Q: The target is a winged helix-turn-helix domain-containing protein from Enterobacter cloacae.

Its sequence: MQYLLDGIVHYNDESRILTDNKREVELSLATSRLLNALIDANNSQVSRTELLEKVWEEHGLVASDNNLNRNISLLRKALLEFSLEDKIETIPKQGFVLHCQCTRVSTTRNSAYEKFKKICSSHR

The starting antibody Fv, numbered sequentially along each chain: VH: EVKLEESGGGLVQPGGSMKLSCAASGFTFSKYSMDWVRQSPEKGLEWVAEIESKHHNYAIHYAESVKGRFTVSRDDSKSSVYLQMNSLRAEDTGIYYCSGYHLHYWGQGTLVTVSA VL: QVVLTQSPGIMSASPGEKVTITCSASSSVNYVYWFQQKPGTSPKLWIYSTSVLASGVPARFRGSGSGTSYSLTISRMEAEDAATYYCQQSDRYPVTFGGGTKLEIK

This is the structural model for those sequences.
Amino acid sequence: MQYLLDGIVHYNDESRILTDNKREVELSLATSRLLNALIDANNSQVSRTELLEKVWEEHGLVASDNNLNRNISLLRKALLEFSLEDKIETIPKQGFVLHCQCTRVSTTRNSAYEKFKKICSSHR
Amino acid sequence: EVKLEESGGGLVQPGGSMKLSCAASGFTFSKYSMDWVRQSPEKGLEWVAEIESKHHNYAIHYAESVKGRFTVSRDDSKSSVYLQMNSLRAEDTGIYYCSGYHLHYWGQGTLVTVSA
Amino acid sequence: QVVLTQSPGIMSASPGEKVTITCSASSSVNYVYWFQQKPGTSPKLWIYSTSVLASGVPARFRGSGSGTSYSLTISRMEAEDAATYYCQQSDRYPVTFGGGTKLEIK
């Protein structure tokens, strides 16, 4: 699935890449899951409990508030490259909101390049 | 409401110099790159220069046709971007647009005519 | 640099006709942007990221494509759609525009 964030940043949830066609930032798996959960909420608050479940527990991992806080900080740092860091609002003790016009976009059909890239990085 | 307003265009002789200005409002100017794009009947729309935000160290990019002759700059405290044009040539004639927010916003343009 | 070649350069369409304007890139790009320009005005962002209509753009407009081949389609031409349309890429410096397609109403 590809998204356009506020009309300027492309996000591919499979490759976990944010780009404005000039710069790329790759998110870790946990940070990408966090962003996905915030996008899926469509500008609504996602509770800390729901984020812990969606990012870690649903994948058989141990969740902690410290890891959530760390991944929110990492996500803000990644978004800073595109001046979108302030789109994530902390609701104290409750959760987070992503204030973003997130539009689904058609992916490029250059899938041969993406498949080649995956083969090269996943050999062995 | 986003507004971009170019100024400083006019008539100039070949080899002359001119400085264009663009005043911006209605968005957080300091966060985004700013571009100059020109338009002429012969070449259509031609990107000229870009200056990036403070976060990206004000990195500057030029079209090959203007490198060494034009200098782009910005003043975030005045929400303004500038284009210093030197050693002007007839082929530099055109309407010069200021554009921002990844080419989302455009001014109305200012006409530059380079003619003897 | 990436050269964008638009076709046709000029075309006419009657009200209600389907219009297709093409943009061919000299090398693969990820996205193409489309601008509309009417005489005496500046270009306006019309379609961004290949397929996303800008605010206020009528639903009769559609953008599509990938790689080196992109298009702008109007399902039913209206008089207000008469304008020049430009495609644009920012994948690589220098930023480039297509030569434009002047669309006229019959």

A: All structures and outcomes here are computed, not measured in experiments.

Q: On the heavy chain, H:Ser53 in CDR-H2 has no lasting contact with the target. What does H:Ser53Arg do?

A: The modelled interface improves, and this design becomes the incumbent. The arginine hydrogen-bonds to the backbone of the target's Leu80 and Glu81, and both bonds to and rests against Ser83, while H:His56 loses its bond to the Glu81 backbone. Arginine's length probably lets it reach carbonyls at the end of a helix that serine cannot.

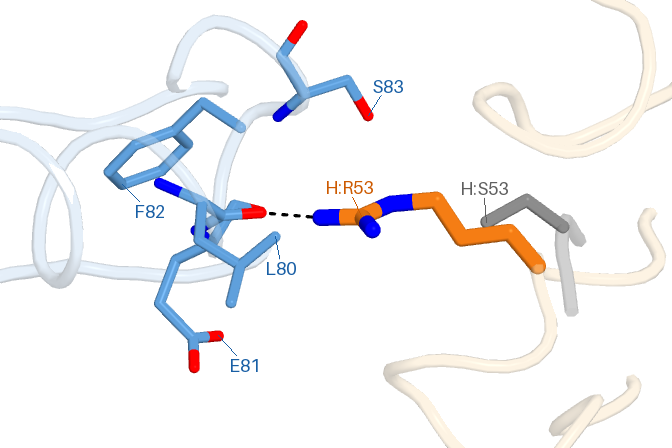
H:Ser53Arg beside target Leu80, Glu81, Phe82 and Ser83, with the old side chain gray, the new one orange and the target's residues blue. Each close-up shows one of several predicted models, with close polar atoms joined by dashes; a bond that most other predictions lack is treated as absent in the text.

Q: On the light chain, L:Ser90 in CDR-L3 only grazes the target's Asn21. How does L:Ser90Asn fare?

A: It is predicted to be neutral, so the incumbent stays. The asparagine does hydrogen-bond to Asn21, but such a bond may do little more than replace one to water.

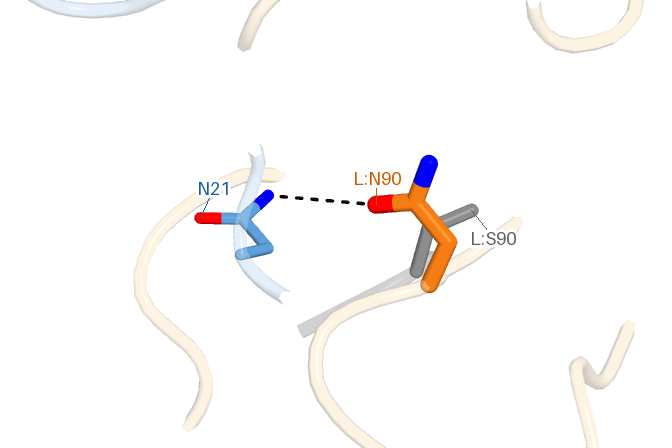
L:Ser90Asn near target Asn21.

Q: H:His56 in CDR-H2 lies against the target's Arg23 and hydrogen-bonds to it and to Glu81. What about H:His56Tyr?

A: Predicted affinity falls, and the change is dropped. Tyrosine keeps those contacts and adds a bond to the Glu81 backbone, but H:Arg53 no longer rests on Ser83. The larger ring may disturb that neighbour, though the contacts give no clear explanation.

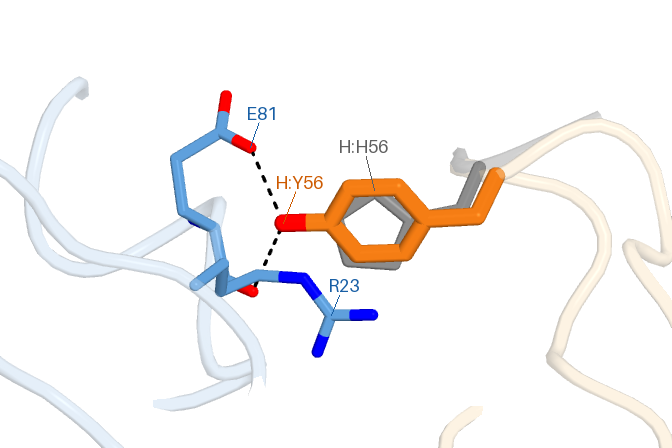
H:His56Tyr with target Arg23 and Glu81.

Q: L:Ser28 in CDR-L1 makes no consistent contact with the target. What happens with L:Ser28Gly?

A: The design ranks about level with the incumbent, which remains. The glycine backbone forms a hydrogen bond to Tyr113, near the target's C-terminus, apparently too peripheral to matter.

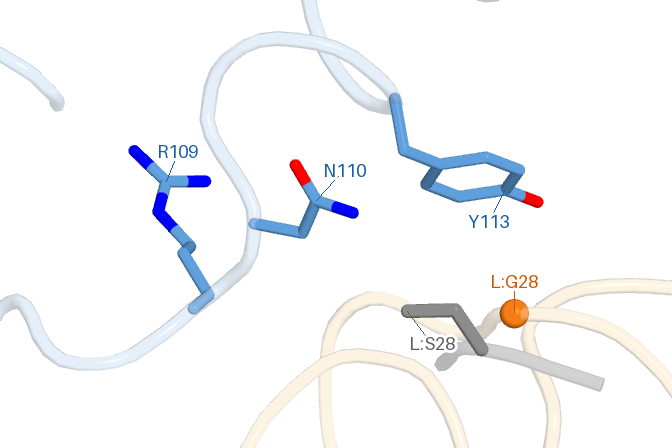
L:Ser28Gly with target Arg109, Asn110 and Tyr113.

Q: And if that same unengaged serine becomes a large aromatic, with L:Ser28Trp?

A: Predicted affinity is essentially unchanged, and the serine stays. Tryptophan leans on the target's Asn110. Since the smallest and largest residues do about equally well, this position probably contributes little.

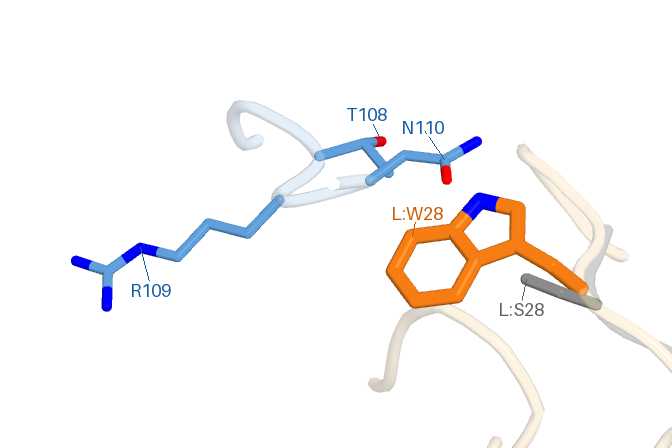
L:Ser28Trp with target Thr108, Arg109 and Asn110.

Q: Back at L:Ser90, with its glancing contact to Asn21, what does L:Ser90Thr do?

A: This is predicted to be neutral and is not kept. Threonine also just brushes Asn21, and L:Tyr31 loses a hydrogen bond to the target's Gln2. Position 90 seems indifferent among the small polar residues tried.

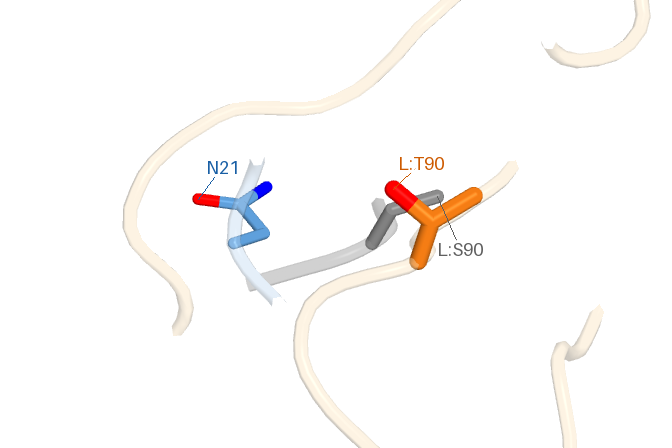
L:Ser90Thr near target Asn21.

Q: L:Tyr31 in CDR-L1 makes that bond to Gln2 and sits against the target's His10. How does L:Tyr31His compare?

A: The modelled interface holds steady, as does the incumbent. Histidine gives up Gln2 but hydrogen-bonds to His10 and lies against both His10 and Thr108. This looks like an even trade between polar rings.

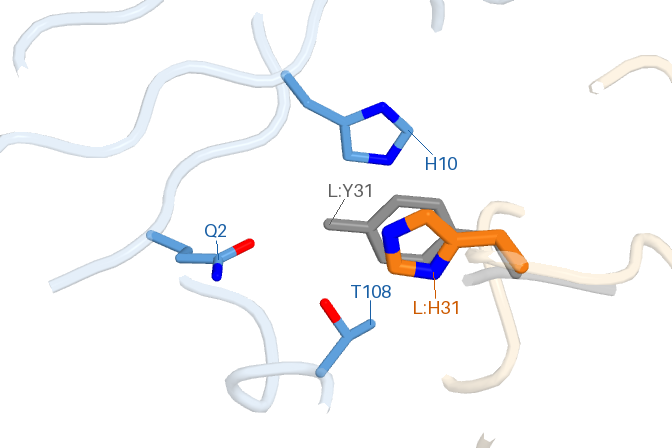
L:Tyr31His with target Gln2, His10 and Thr108.

Q: L:Ser49 in CDR-L2 hydrogen-bonds to His10, on a target strand. What is the effect of L:Ser49Asp?

A: The design is predicted to bind more weakly and is set aside. Aspartate keeps the bond and presses against His10 and Leu4, and H:His56 regains its bond to the Glu81 backbone. Despite the added contacts, shielding a negative charge from water beside a leucine is probably costly.

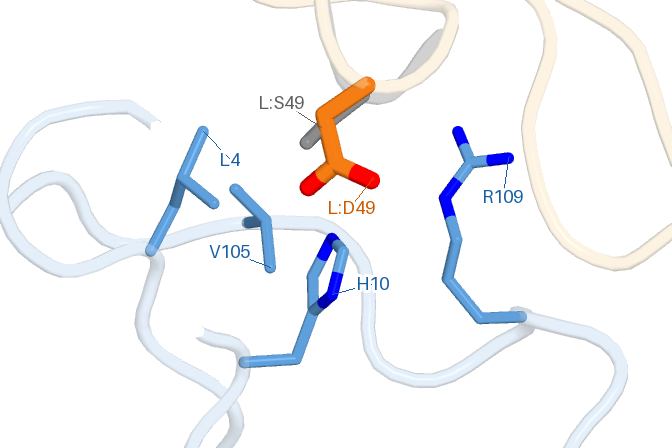
L:Ser49Asp with target Leu4, His10, Val105 and Arg109.

Q: H:Tyr101 in CDR-H3 covers the target's Ile8 and hydrogen-bonds to the backbone of Asp6. What comes of H:Tyr101Glu?

A: The modelled interface deteriorates, so tyrosine stays. Glutamate still touches Ile8, but the Asp6 bond is gone, and H:His102 loses its own contact with Ile8. A carboxylate cannot donate a hydrogen bond as the tyrosine hydroxyl can, and it likely suits neither the nonpolar Ile8 nor the acidic residues nearby.

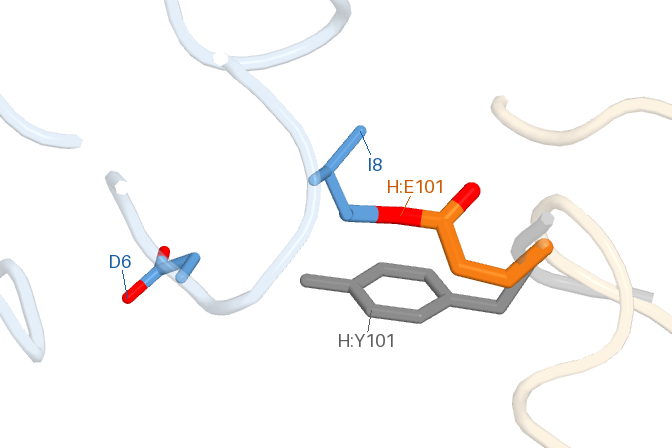
H:Tyr101Glu with target Asp6 and Ile8.

Q: H:Ser33 in CDR-H1 scarcely reaches Lys22, in a target loop. What about H:Ser33Phe?

A: Predicted affinity rises, making this the new incumbent. The ring lies against Lys22, which gains a salt bridge to H:Glu52 and stops resting on L:Tyr93. An aromatic face suits lysine's hydrocarbon stem and positive tip, and it may hold the side chain toward the glutamate.

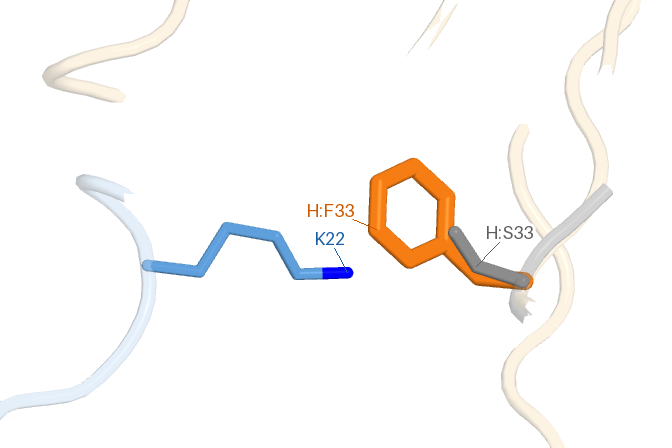
H:Ser33Phe beside target Lys22.

Q: H:Glu52 in CDR-H2 now forms salt bridges with Lys22 and Arg23. How does H:Glu52Tyr do?

A: It ranks far worse and is discarded. Tyrosine hardly reaches either residue. H:Phe33 loses Lys22, L:Tyr93 trades a hydrogen bond to Lys22 for simple packing, and the bond to the Glu81 backbone passes from H:Arg53 to H:His56. The negative charge probably anchors this basic loop and keeps the surrounding contacts in place.

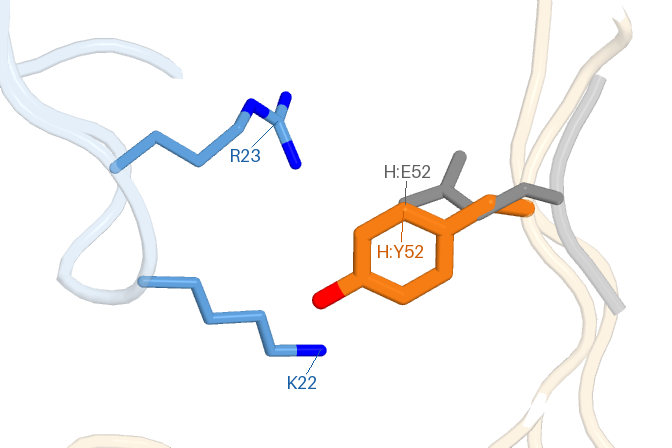
H:Glu52Tyr with target Lys22 and Arg23.

Q: H:Phe33 lies against Lys22, and H:Arg53 engages Leu80, Glu81 and Ser83. What if H:Phe33Glu and H:Arg53Ser are made together?

A: The pair is predicted to be strongly deleterious, and the incumbent stands. H:Glu33 forms a salt bridge with Lys22, but H:Ser53 holds nothing and the antibody shifts on the target. H:Glu52 loses Lys22, H:Tyr101 loses its Asp6 bond, and H:His56 swaps its Glu81 bond for one to that residue's backbone. Losing the arginine plausibly hurts, given its earlier benefit, and another acid may merely compete for Lys22, but the two effects cannot be separated.

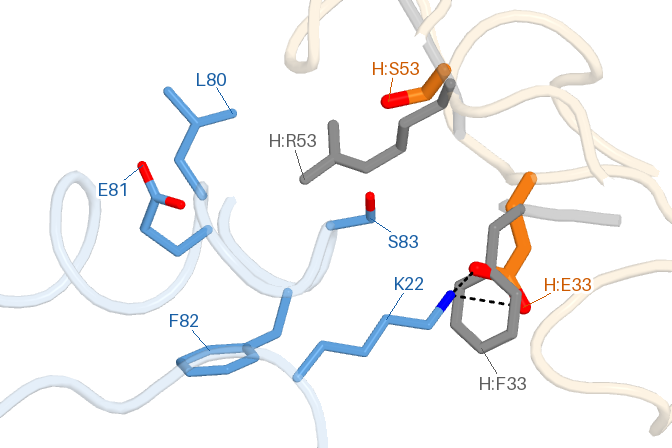
H:Phe33Glu and H:Arg53Ser with target Lys22, Leu80, Glu81, Phe82 and Ser83.

Q: H:His55 in CDR-H2 rests on Leu80 and Glu81 and hydrogen-bonds to Glu81, while H:His102 in CDR-H3 rests on Ile8 and Asp20. What do H:His55Tyr and H:His102Tyr do together?

A: This design is predicted to bind more tightly and takes over as the incumbent. Both tyrosines keep the histidines' contacts, and H:Tyr102 adds a hydrogen bond to Asp20, although the salt bridge from H:Glu52 to Lys22 lapses. Each site pairs a nonpolar residue with an acid, which plausibly suits a ring carrying a hydroxyl. Neither change appears alone, so neither can take the credit.

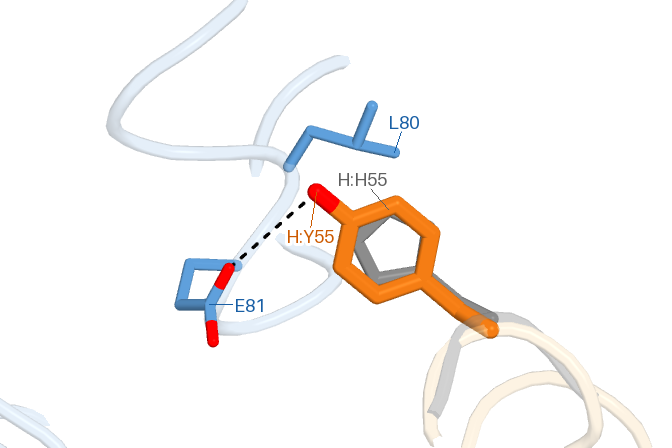
H:His55Tyr with target Leu80 and Glu81.

Q: L:Val95 in CDR-L3 has no persistent contact with the target. What does L:Val95Tyr do?

A: It ranks better and is carried forward. The tyrosine hydrogen-bonds to Lys22, the bridge from H:Glu52 to Lys22 returns, and L:Asn30 now touches and bonds to Asn21. Meanwhile L:Tyr31 loses its Gln2 bond, and L:Val52 leaves the target's Leu4 and Thr103. The longer side chain probably helps enclose the lysine, which seems to outweigh those losses.

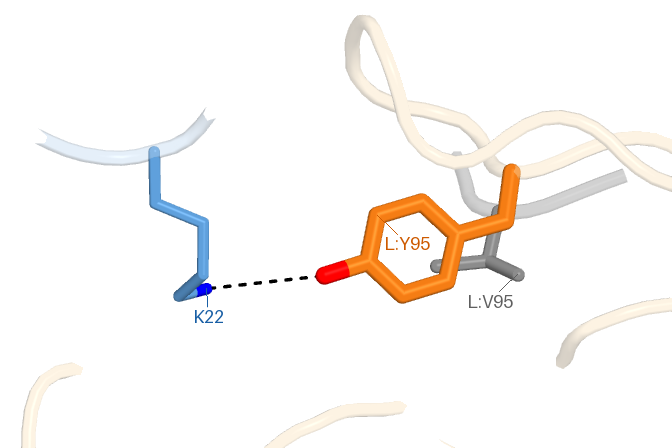
L:Val95Tyr beside target Lys22.

Q: Which design is best overall?

A: The current incumbent, which carries H:Ser33Phe, H:Ser53Arg, H:His55Tyr, H:His102Tyr and L:Val95Tyr. It ranks far better than the start, and its interface is predicted with confidence.

Its sequence: VH: EVKLEESGGGLVQPGGSMKLSCAASGFTFSKYFMDWVRQSPEKGLEWVAEIERKYHNYAIHYAESVKGRFTVSRDDSKSSVYLQMNSLRAEDTGIYYCSGYYLHYWGQGTLVTVSA VL: QVVLTQSPGIMSASPGEKVTITCSASSSVNYVYWFQQKPGTSPKLWIYSTSVLASGVPARFRGSGSGTSYSLTISRMEAEDAATYYCQQSDRYPYTFGGGTKLEIK

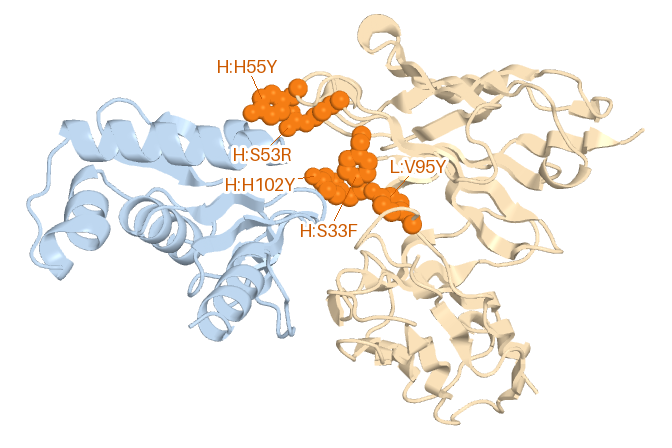
The whole final complex, with the target pale blue, the binder pale orange and the side chains that differ from the start as orange spheres.

Q: What does this target want from a binder?

A: The predictions favor surrounding the target's Lys22 and Arg23 with both acids and rings. H:Glu50 and H:Glu52 supply the charge, H:Phe33 supplies an aromatic face, and L:Tyr93 and L:Tyr95 offer hydroxyls to the lysine.

Around the target's Leu80 to Ser83, they favor a long hydrogen-bond donor, H:Arg53, together with H:Tyr55 and histidine rather than tyrosine at H:56. Nearby, H:Lys31 pairs with the target's Asp86. Over the target's Asp6, Ile8 and Asp20, the preferred design uses rings that also donate hydrogen bonds, H:Tyr101 and H:Tyr102, though the tyrosines at H:55 and H:102 are supported only as a pair.

The predictions argue against replacing the acid at H:52, against acids at H:101 or L:49, where they meet nonpolar target residues, and against giving up H:Phe33 and H:Arg53 together. The changes tried at L:28, L:31 and L:90 make little difference, so an extra contact alone is no promise of higher predicted affinity.